# Fitting a minibinder to a bacterial DUF3828 protein

The binder in this study covered a set of β-strands on a bacterial DUF3828 domain-containing protein. This surface offered aromatic and aliphatic side chains, exposed backbone groups, and charged residues on and around the strands. All structures and binding outcomes described here came from computation rather than measurement.

Target sequence: MRLLIAAAALLLLGQPAFAQSFADPKALLEALYAGYMPPNDYPPDETGLQSERLNGLFEKDQQEANGEIGRIDFAPYINGQDYQISDLAIGEPYLAGGKAVVKVTFRNFDTPQELGFLLVNEDGWKIDDVWGGSADYSYDLLDILQSPLP

Starting binder sequence: MVEEIVRLLERFLKAIERGAPPGSPEMREIGDELLEAVKREDVDVEELERIFEEFIEVAKRKGLKDTAFLLELLFIYFKDVVRNR

The two are predicted to dock like this:
């Protein structure tokens, strides 16, 4: 039965590679921060959680830095280089024009952080920008990545 | 020229004061209309910031801290829209 074998082979070969996608903006941000919290010891692979345009800006920054530190020299989702995250609260998303804005608060060590996320839906919710910080240091990730190299 | 953005932000605050949840159909409609107004109107980033700062201050004076932060986030969103027009 060559037709049945060919149909079965096409189904196996055509089976989509499962890419992680998030139908819920909060679920996306929960997955991001789970990577920074026990039992995990490593930051997540953020490329799969970020929009195509944000990934492109990070890639451009790395290419232009040519092996040096580029425009970004800290981890923008925890506002620091080292982390010990507690008191994580992910706010209710506000939807406008197919994007979402979400407030996220936590402590990194003993320092309160207040971040705002801009999320875009690209076959699932993705991070497109993060803004905010602490009383001593605030930032907008897109502004940093779109600025000239230092 | 930015009169519609101001009117929509007034509607935004009034809806919040009535207890409308951010995820409600009313609040989503206001957000969509705000975005379309920002795309259509001849507003630059400085004018948009001035308008949003006025409403952020109003929200803070009313004790609506979560609303004030949401307006800050919306300004960051719409700033990106204006810059990429």
């Amino acid at each position: 039965m060559r037709l049945l074998i060919a149909a079965a082979a096409l189904l196996l070969l055509g089976q989509p590679a499962f890419a992680q996608s998030f139908a819920d903006p909060k679920a996306l941000l929960e997955a991001l921060y789970a990577g920074y919290m026990p039992p995990n010891d490593y930051p997540p692979d953020e490329t799969g959680l970020q929009s195509e345009r944000l990934n492109g800006l990070f890639e451009k920054d790395q290419q232009e830095a040519n092996g040096e530190i580029g425009r970004i020299d800290f981890a923008p989702y925890i506002n620091g280089q080292d982390y010990q995250i507690s008191d994580l609260a992910i706010g209710e998303p506000y939807l406008a024009g197919g994007k979402a804005v979400v407030k996220v608060t936590f402590r990194n060590f003993d320092t309160p952080q207040e971040l705002g996320f801009l999320l875009v839906n690209e076959d699932g919710w993705k991070i497109d920008d993060v803004w905010g910080g602490s009383a001593d240091y605030s930032y907008d990730l897109l502004d940093i990545l779109q600025s000239p190299l230092p | 020229m930015v009169e519609e953005i101001v009117r929509l932000l007034e509607r935004f605050l009034k809806a919040i004061e009535r207890g409308a949840p951010p995820g409600s159909p009313e609040m989503r409609e206001i957000g969509d209309e705000l975005l379309e107004a920002v795309k259509r109107e001849d507003v630059d980033v400085e004018e948009l910031e001035r308008i949003f700062e006025e409403f952020i201050e109003v929200a803070k004076r009313k004790g609506l801290k979560d609303t004030a932060f949401l307006l800050e986030l919306l300004f960051i969103y719409f700033k990106d829209v204006v810059r990429n027009r």

The binder, a helical protein of 85 residues, met the target mainly through helices 2 and 4. Each trial edited the best design so far, called the parent, and was judged against it. Edits were carried forward only when a variant became the new parent.

## 1. Pro22Ile/Ile76Lys

Binder Pro22, in a loop, grazed target Tyr94, while Ile76 on helix 4 rested against target Trp131. The binder bearing both edits was predicted to stick better than the parent, and it became the new parent.

Ile22 packed against target Glu92 and Tyr94. Lys76 kept the Trp131 contact and added a salt bridge to target Asp140, as lysine's hydrocarbon stem and charged tip allow. Either edit, or both, could have supplied the gain.

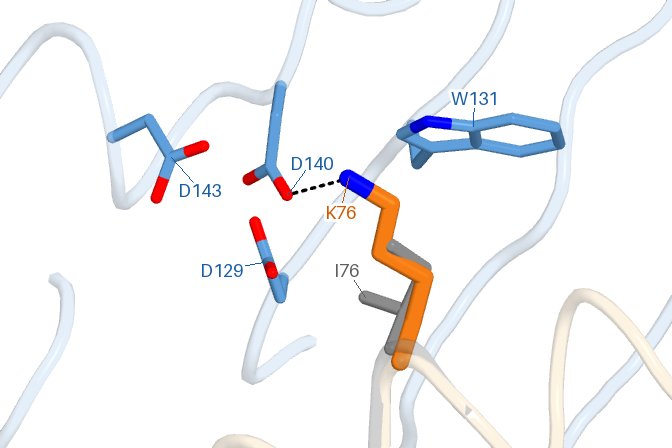
Ile76Lys, with the old side chain in gray, the new one in orange, and target Asp129, Trp131, Asp140 and Asp143 in blue. Only one of the repeated predictions is pictured each time, with dashes for its possible hydrogen bonds; the text counts only contacts that most of the models share.

## 2. Glu72Tyr/Tyr77Asp

On binder helix 4, Glu72 touched target Trp131. Tyr77 lay against target Ala96, Lys99, Val101 and Leu118 and hydrogen-bonded to the Ala96 backbone. With these edits, predicted affinity fell sharply.

The variant could not be placed reliably on the target. A short, charged aspartate probably suited the largely nonpolar surroundings of position 77 poorly, although the two edits were not separated.

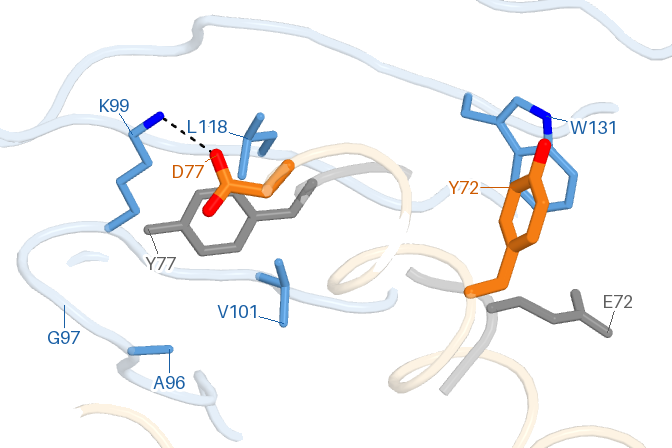
Glu72Tyr/Tyr77Asp with target Ala96, Lys99, Val101, Leu118 and Trp131.

## 3. Lys76Arg

Binder Lys76 lay on target Trp131 and paired with Asp140. Exchanging it for arginine was computed to be neutral for binding.

Arg76 kept the tryptophan contact without the salt bridge, suggesting that this charge pair contributed little.

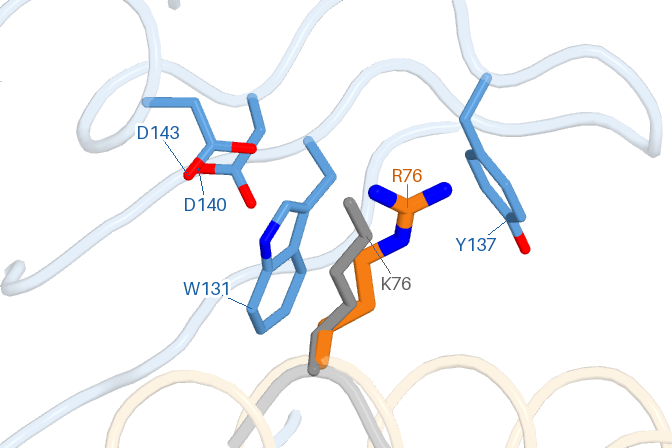
Lys76Arg with target Trp131, Tyr137, Asp140 and Asp143.

## 4. Leu74Trp

Leu74, on binder helix 4, sat against target Tyr94. Relative to the parent, tryptophan here made a much poorer predicted binder.

Trp74 reached target Ala96 and Val101 as well as Tyr94, but binder Tyr77 stopped packing against the first two, and Ile22 lost target Glu92. The large ring apparently gained its contacts by crowding out a neighbour.

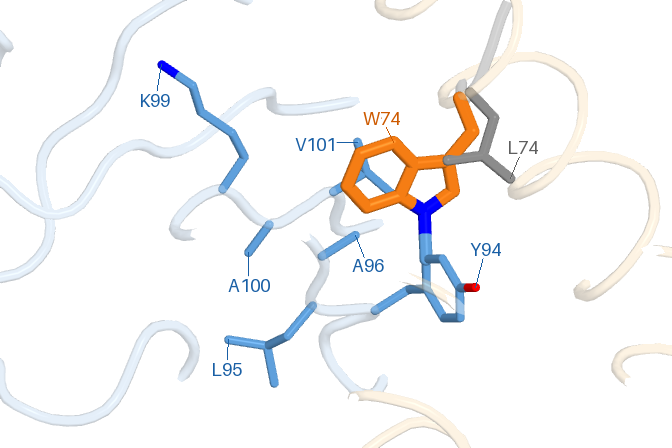
Leu74Trp with target Tyr94, Ala96 and Val101.

## 5. Tyr77Arg

Binder Tyr77 combined a hydrogen bond to the target's Ala96 backbone with packing against nearby side chains. Modelled in complex with the target, the arginine variant seemed a far weaker binder.

Arg77 preserved the hydrogen bond and touched target Lys99 and Leu118, but no longer packed against Ala96 or Val101. Binder Leu35 also lost target Gly97, and binder Arg83 its salt bridge to target Asp143. The hydrogen bond seemed insufficient without the ring.

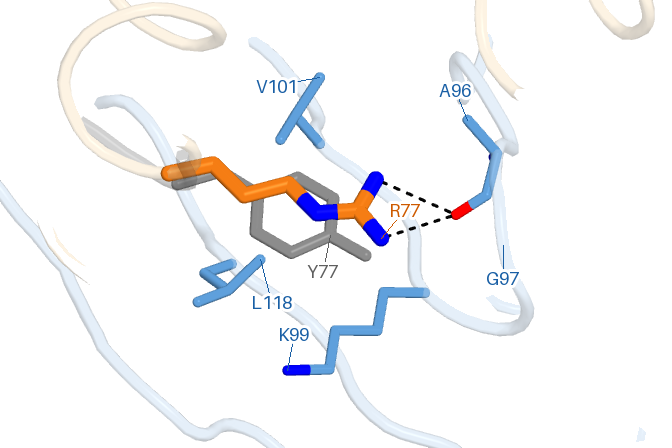
Tyr77Arg with target Ala96, Gly97, Lys99, Val101 and Leu118.

## 6. Asp66Asn

Asp66, on binder helix 4, formed a salt bridge with target Lys103. Asparagine, similar in shape but uncharged, brought no real change in predicted binding.

Asn66 hydrogen-bonded to the same lysine, so a polar partner appeared to be enough.

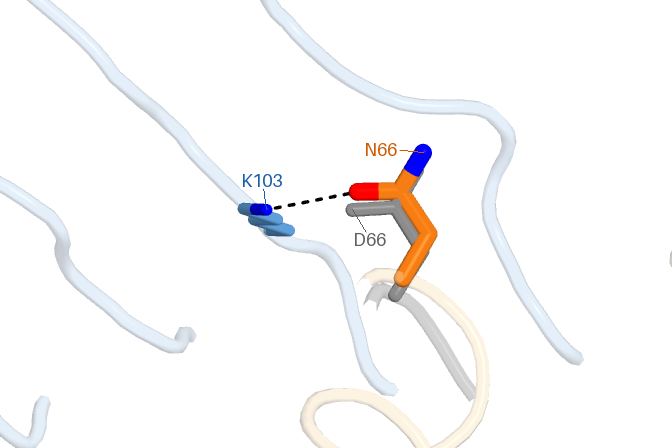
Asp66Asn with target Lys103.

## 7. Tyr77Phe

This edit removed only the hydroxyl from binder Tyr77, the residue hydrogen-bonded to the target's Ala96 backbone. The resulting binder was predicted to stick far worse than the parent.

Phe77 lost that bond and retained only its contact with target Lys99. The hydroxyl probably held the ring in place against Ala96, Val101 and Leu118. Together with Tyr77Arg, this suggested that the site needed both ring and hydrogen bond.

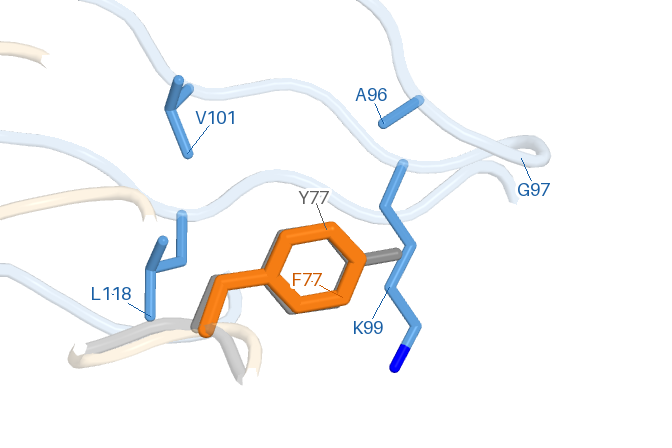
Tyr77Phe with target Ala96, Lys99, Val101 and Leu118.

## 8. Leu73Met

In the parent, Leu73 on helix 4 contacted target Val101, Val102, Gly116 and Trp131. With methionine, predicted affinity rose, and the variant became the new parent.

Met73 kept those contacts and also reached target Lys103. Its longer, unbranched chain probably fitted better over Gly116, where the absence of a side chain left room.

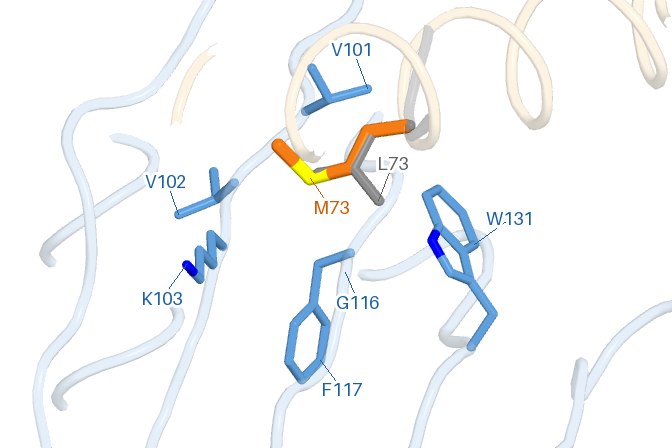
Leu73Met with target Val101, Val102, Lys103, Gly116 and Trp131.

## 9. Pro25Lys/Asn84Gln

Pro25 on binder helix 2 had no lasting target contact, and Asn84 on helix 4 only brushed target Arg53. The computed verdict on the pair was neutral.

Lys25 found no steady partner, and Gln84 remained marginal to Arg53. Both positions were probably too peripheral for these edits to matter.

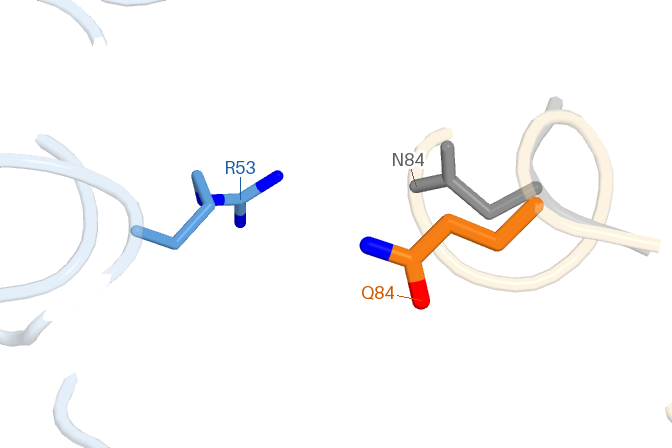
Asn84Gln with target Arg53.

## 10. Glu53Asn/Arg61Ala

Binder Glu53 and Arg61 sat on helix 3, neither in steady contact with the target. Relative to the parent, replacing both made a roughly equivalent predicted binder.

Asn53 and Ala61 likewise stayed out of the interface, which probably explained the tolerance.

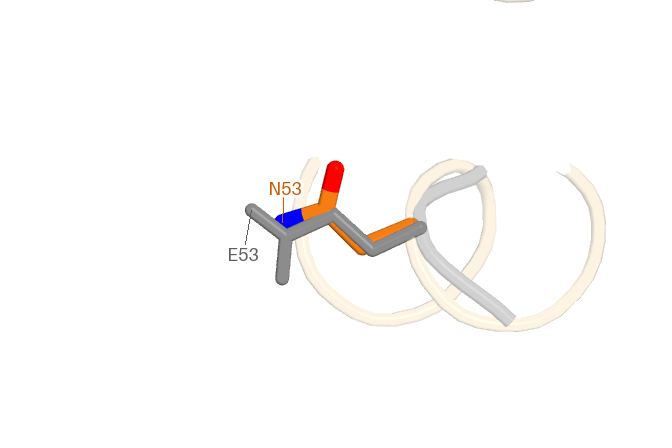
Glu53Asn, with no target residue near enough to draw.

## 11. Arg28Glu/Arg61Ala

Arg28 on binder helix 2 skimmed target Leu95, while Arg61 lay outside the interface. The modelled variant seemed no different from the parent as a binder.

Glu28 settled against Leu95, and Ala61 had no partner. Closer contact between a charged side chain and a nonpolar one presumably offered little.

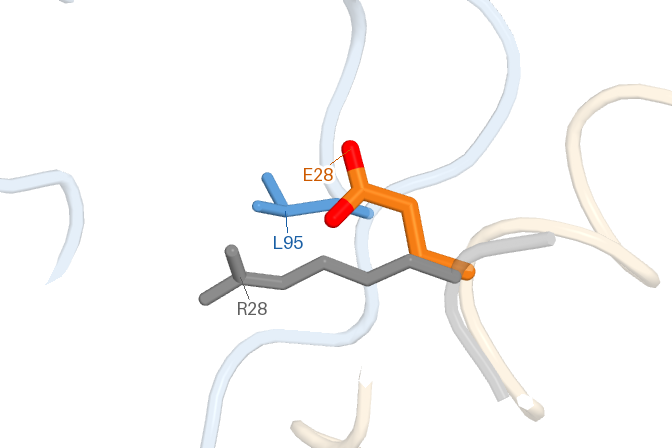
Arg28Glu with target Leu95.

## 12. Lys79Arg

Lys79, on binder helix 4, formed salt bridges with target Asp140 and Asp143. Arginine brought essentially no change in predicted binding.

Arg79 kept both bridges, suggesting that either positive side chain could serve this acidic patch.

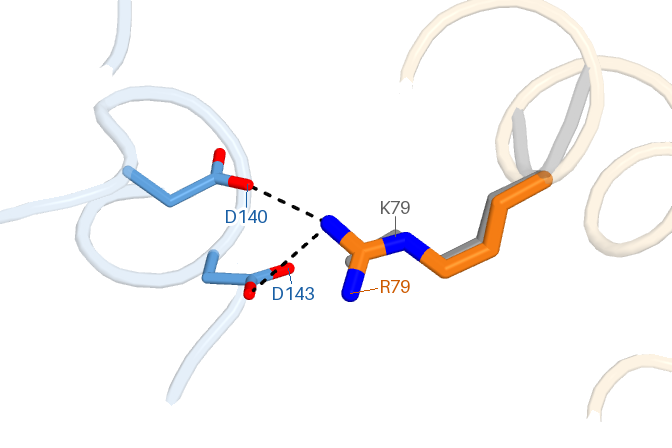
Lys79Arg with target Asp140 and Asp143.

## 13. Gly31Arg

Gly31, on binder helix 2, hydrogen-bonded through its backbone to target Tyr94. The binder bearing arginine here was predicted to stick far worse than the parent.

No dependable arrangement of the complex emerged, so the new contacts were unknown. Glycine lets a helix approach a surface closely, and arginine probably had no room.

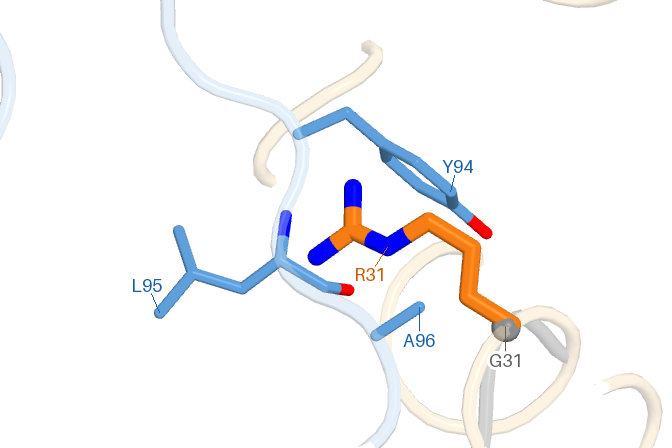
Gly31Arg, laid onto the parent's pose, with target Tyr94, Leu95 and Ala96.

## 14. Val6Ile

Val6, on binder helix 1, made no consistent contact with the target. With isoleucine, predicted affinity stayed about where it was.

Ile6 made none either, and the binder presumably absorbed the extra carbon without disturbing its binding face.

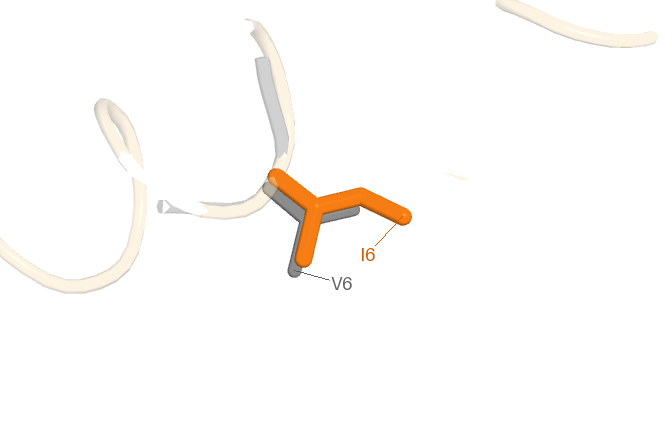
Val6Ile, with no target residue close enough to show.

## 15. Arg28Glu

The charge reversal at binder Arg28, which lightly touched target Leu95, was now made alone. It was computed to be neutral for binding.

Glu28 again packed against Leu95, while binder Lys76 lost its salt bridge to target Asp140. As in trial 3, that bridge appeared dispensable, although a small gain and loss could have cancelled.

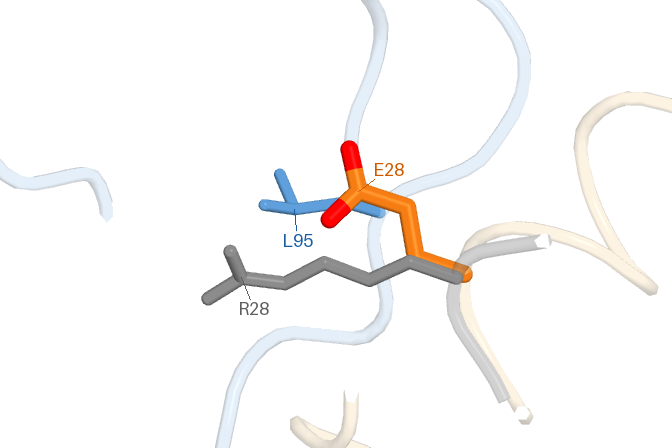
Arg28Glu with target Leu95.

## 16. Leu74Phe/Lys76His

Binder Leu74 touched target Tyr94, and binder Lys76 engaged target Trp131 and Asp140. Relative to the parent, the two edits made a poorer predicted binder.

Phe74 still met Tyr94, and His76 touched both earlier partners, with a hydrogen bond to Asp140 replacing the salt bridge. However, binder Met27 lost its packing against Tyr94, Gly31 its hydrogen bond to that residue, and Ile22 its contact with target Glu92. Crowding at position 74 would echo trial 4, but a cost from His76 could not be excluded.

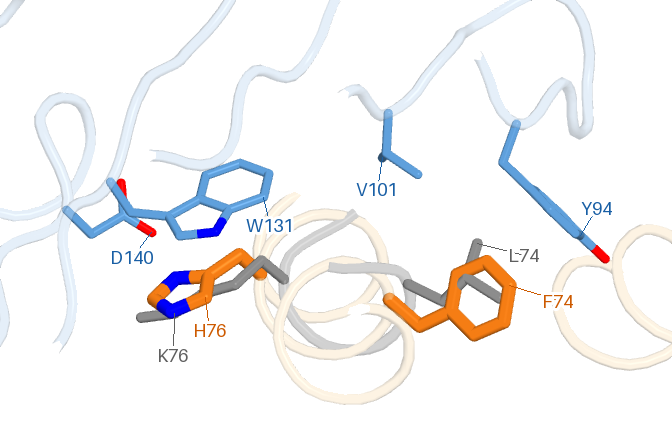
Leu74Phe/Lys76His with target Tyr94, Val101, Trp131 and Asp140.

## 17. Phe12Leu

Phe12, on binder helix 1, leaned against target Tyr94. Modelled with the target, the leucine variant seemed to bind about as well as the parent.

Leu12 scarcely reached Tyr94, suggesting that the other binder residues around that tyrosine were sufficient.

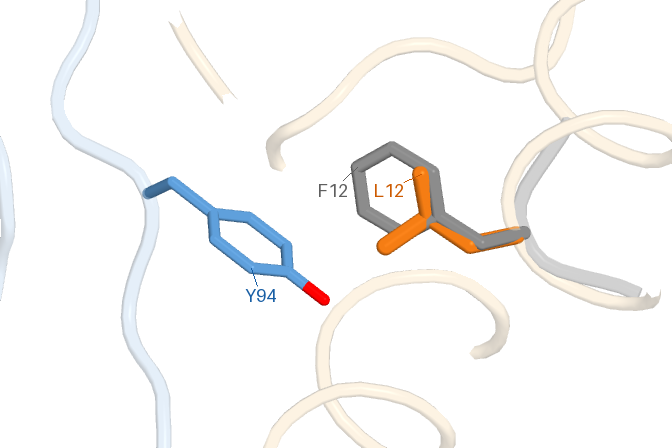
Phe12Leu with target Tyr94.

## What the target wanted from a binder

The best design came from trial 8 and carried Pro22Ile/Leu73Met/Ile76Lys. It was predicted to bind far better than the starting design, and its interface was modelled with confidence.

Final binder sequence: MVEEIVRLLERFLKAIERGAPIGSPEMREIGDELLEAVKREDVDVEELERIFEEFIEVAKRKGLKDTAFLLEMLFKYFKDVVRNR

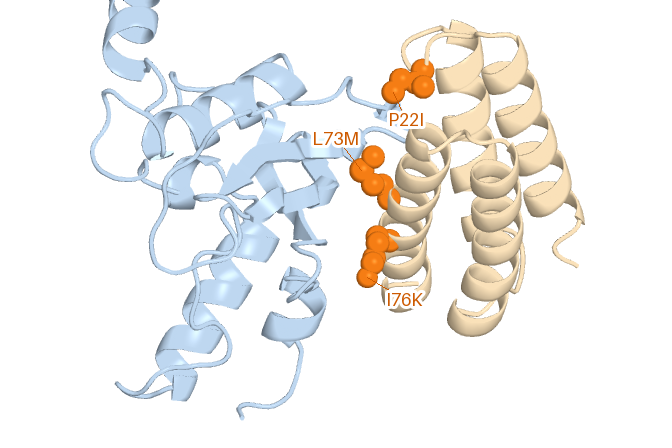
The final complex, with the target in pale blue, the binder in pale orange, and the side chains changed by Pro22Ile/Leu73Met/Ile76Lys as orange spheres.

On binder helix 4, the predictions favored tyrosine at 77, supplying both a ring and a hydrogen bond to the target backbone, and flexible, nonpolar methionine at 73. Around target Tyr94, they favored glycine at binder position 31 and the modest bulk of leucine at 74. Isoleucine at 22 and lysine at 76 were favored as a pair, their separate shares unknown.

Charged contacts looked more forgiving. Lysine or arginine served at binder positions 76 and 79, and aspartate or asparagine at 66. The edits tried away from the interface offered no predicted gain.

The predictions argued against a large side chain at binder position 31, bulky aromatics at 74, especially tryptophan, and any replacement at 77 that gave up the ring or its hydroxyl. They favored filling available space while leaving the neighbouring contacts intact.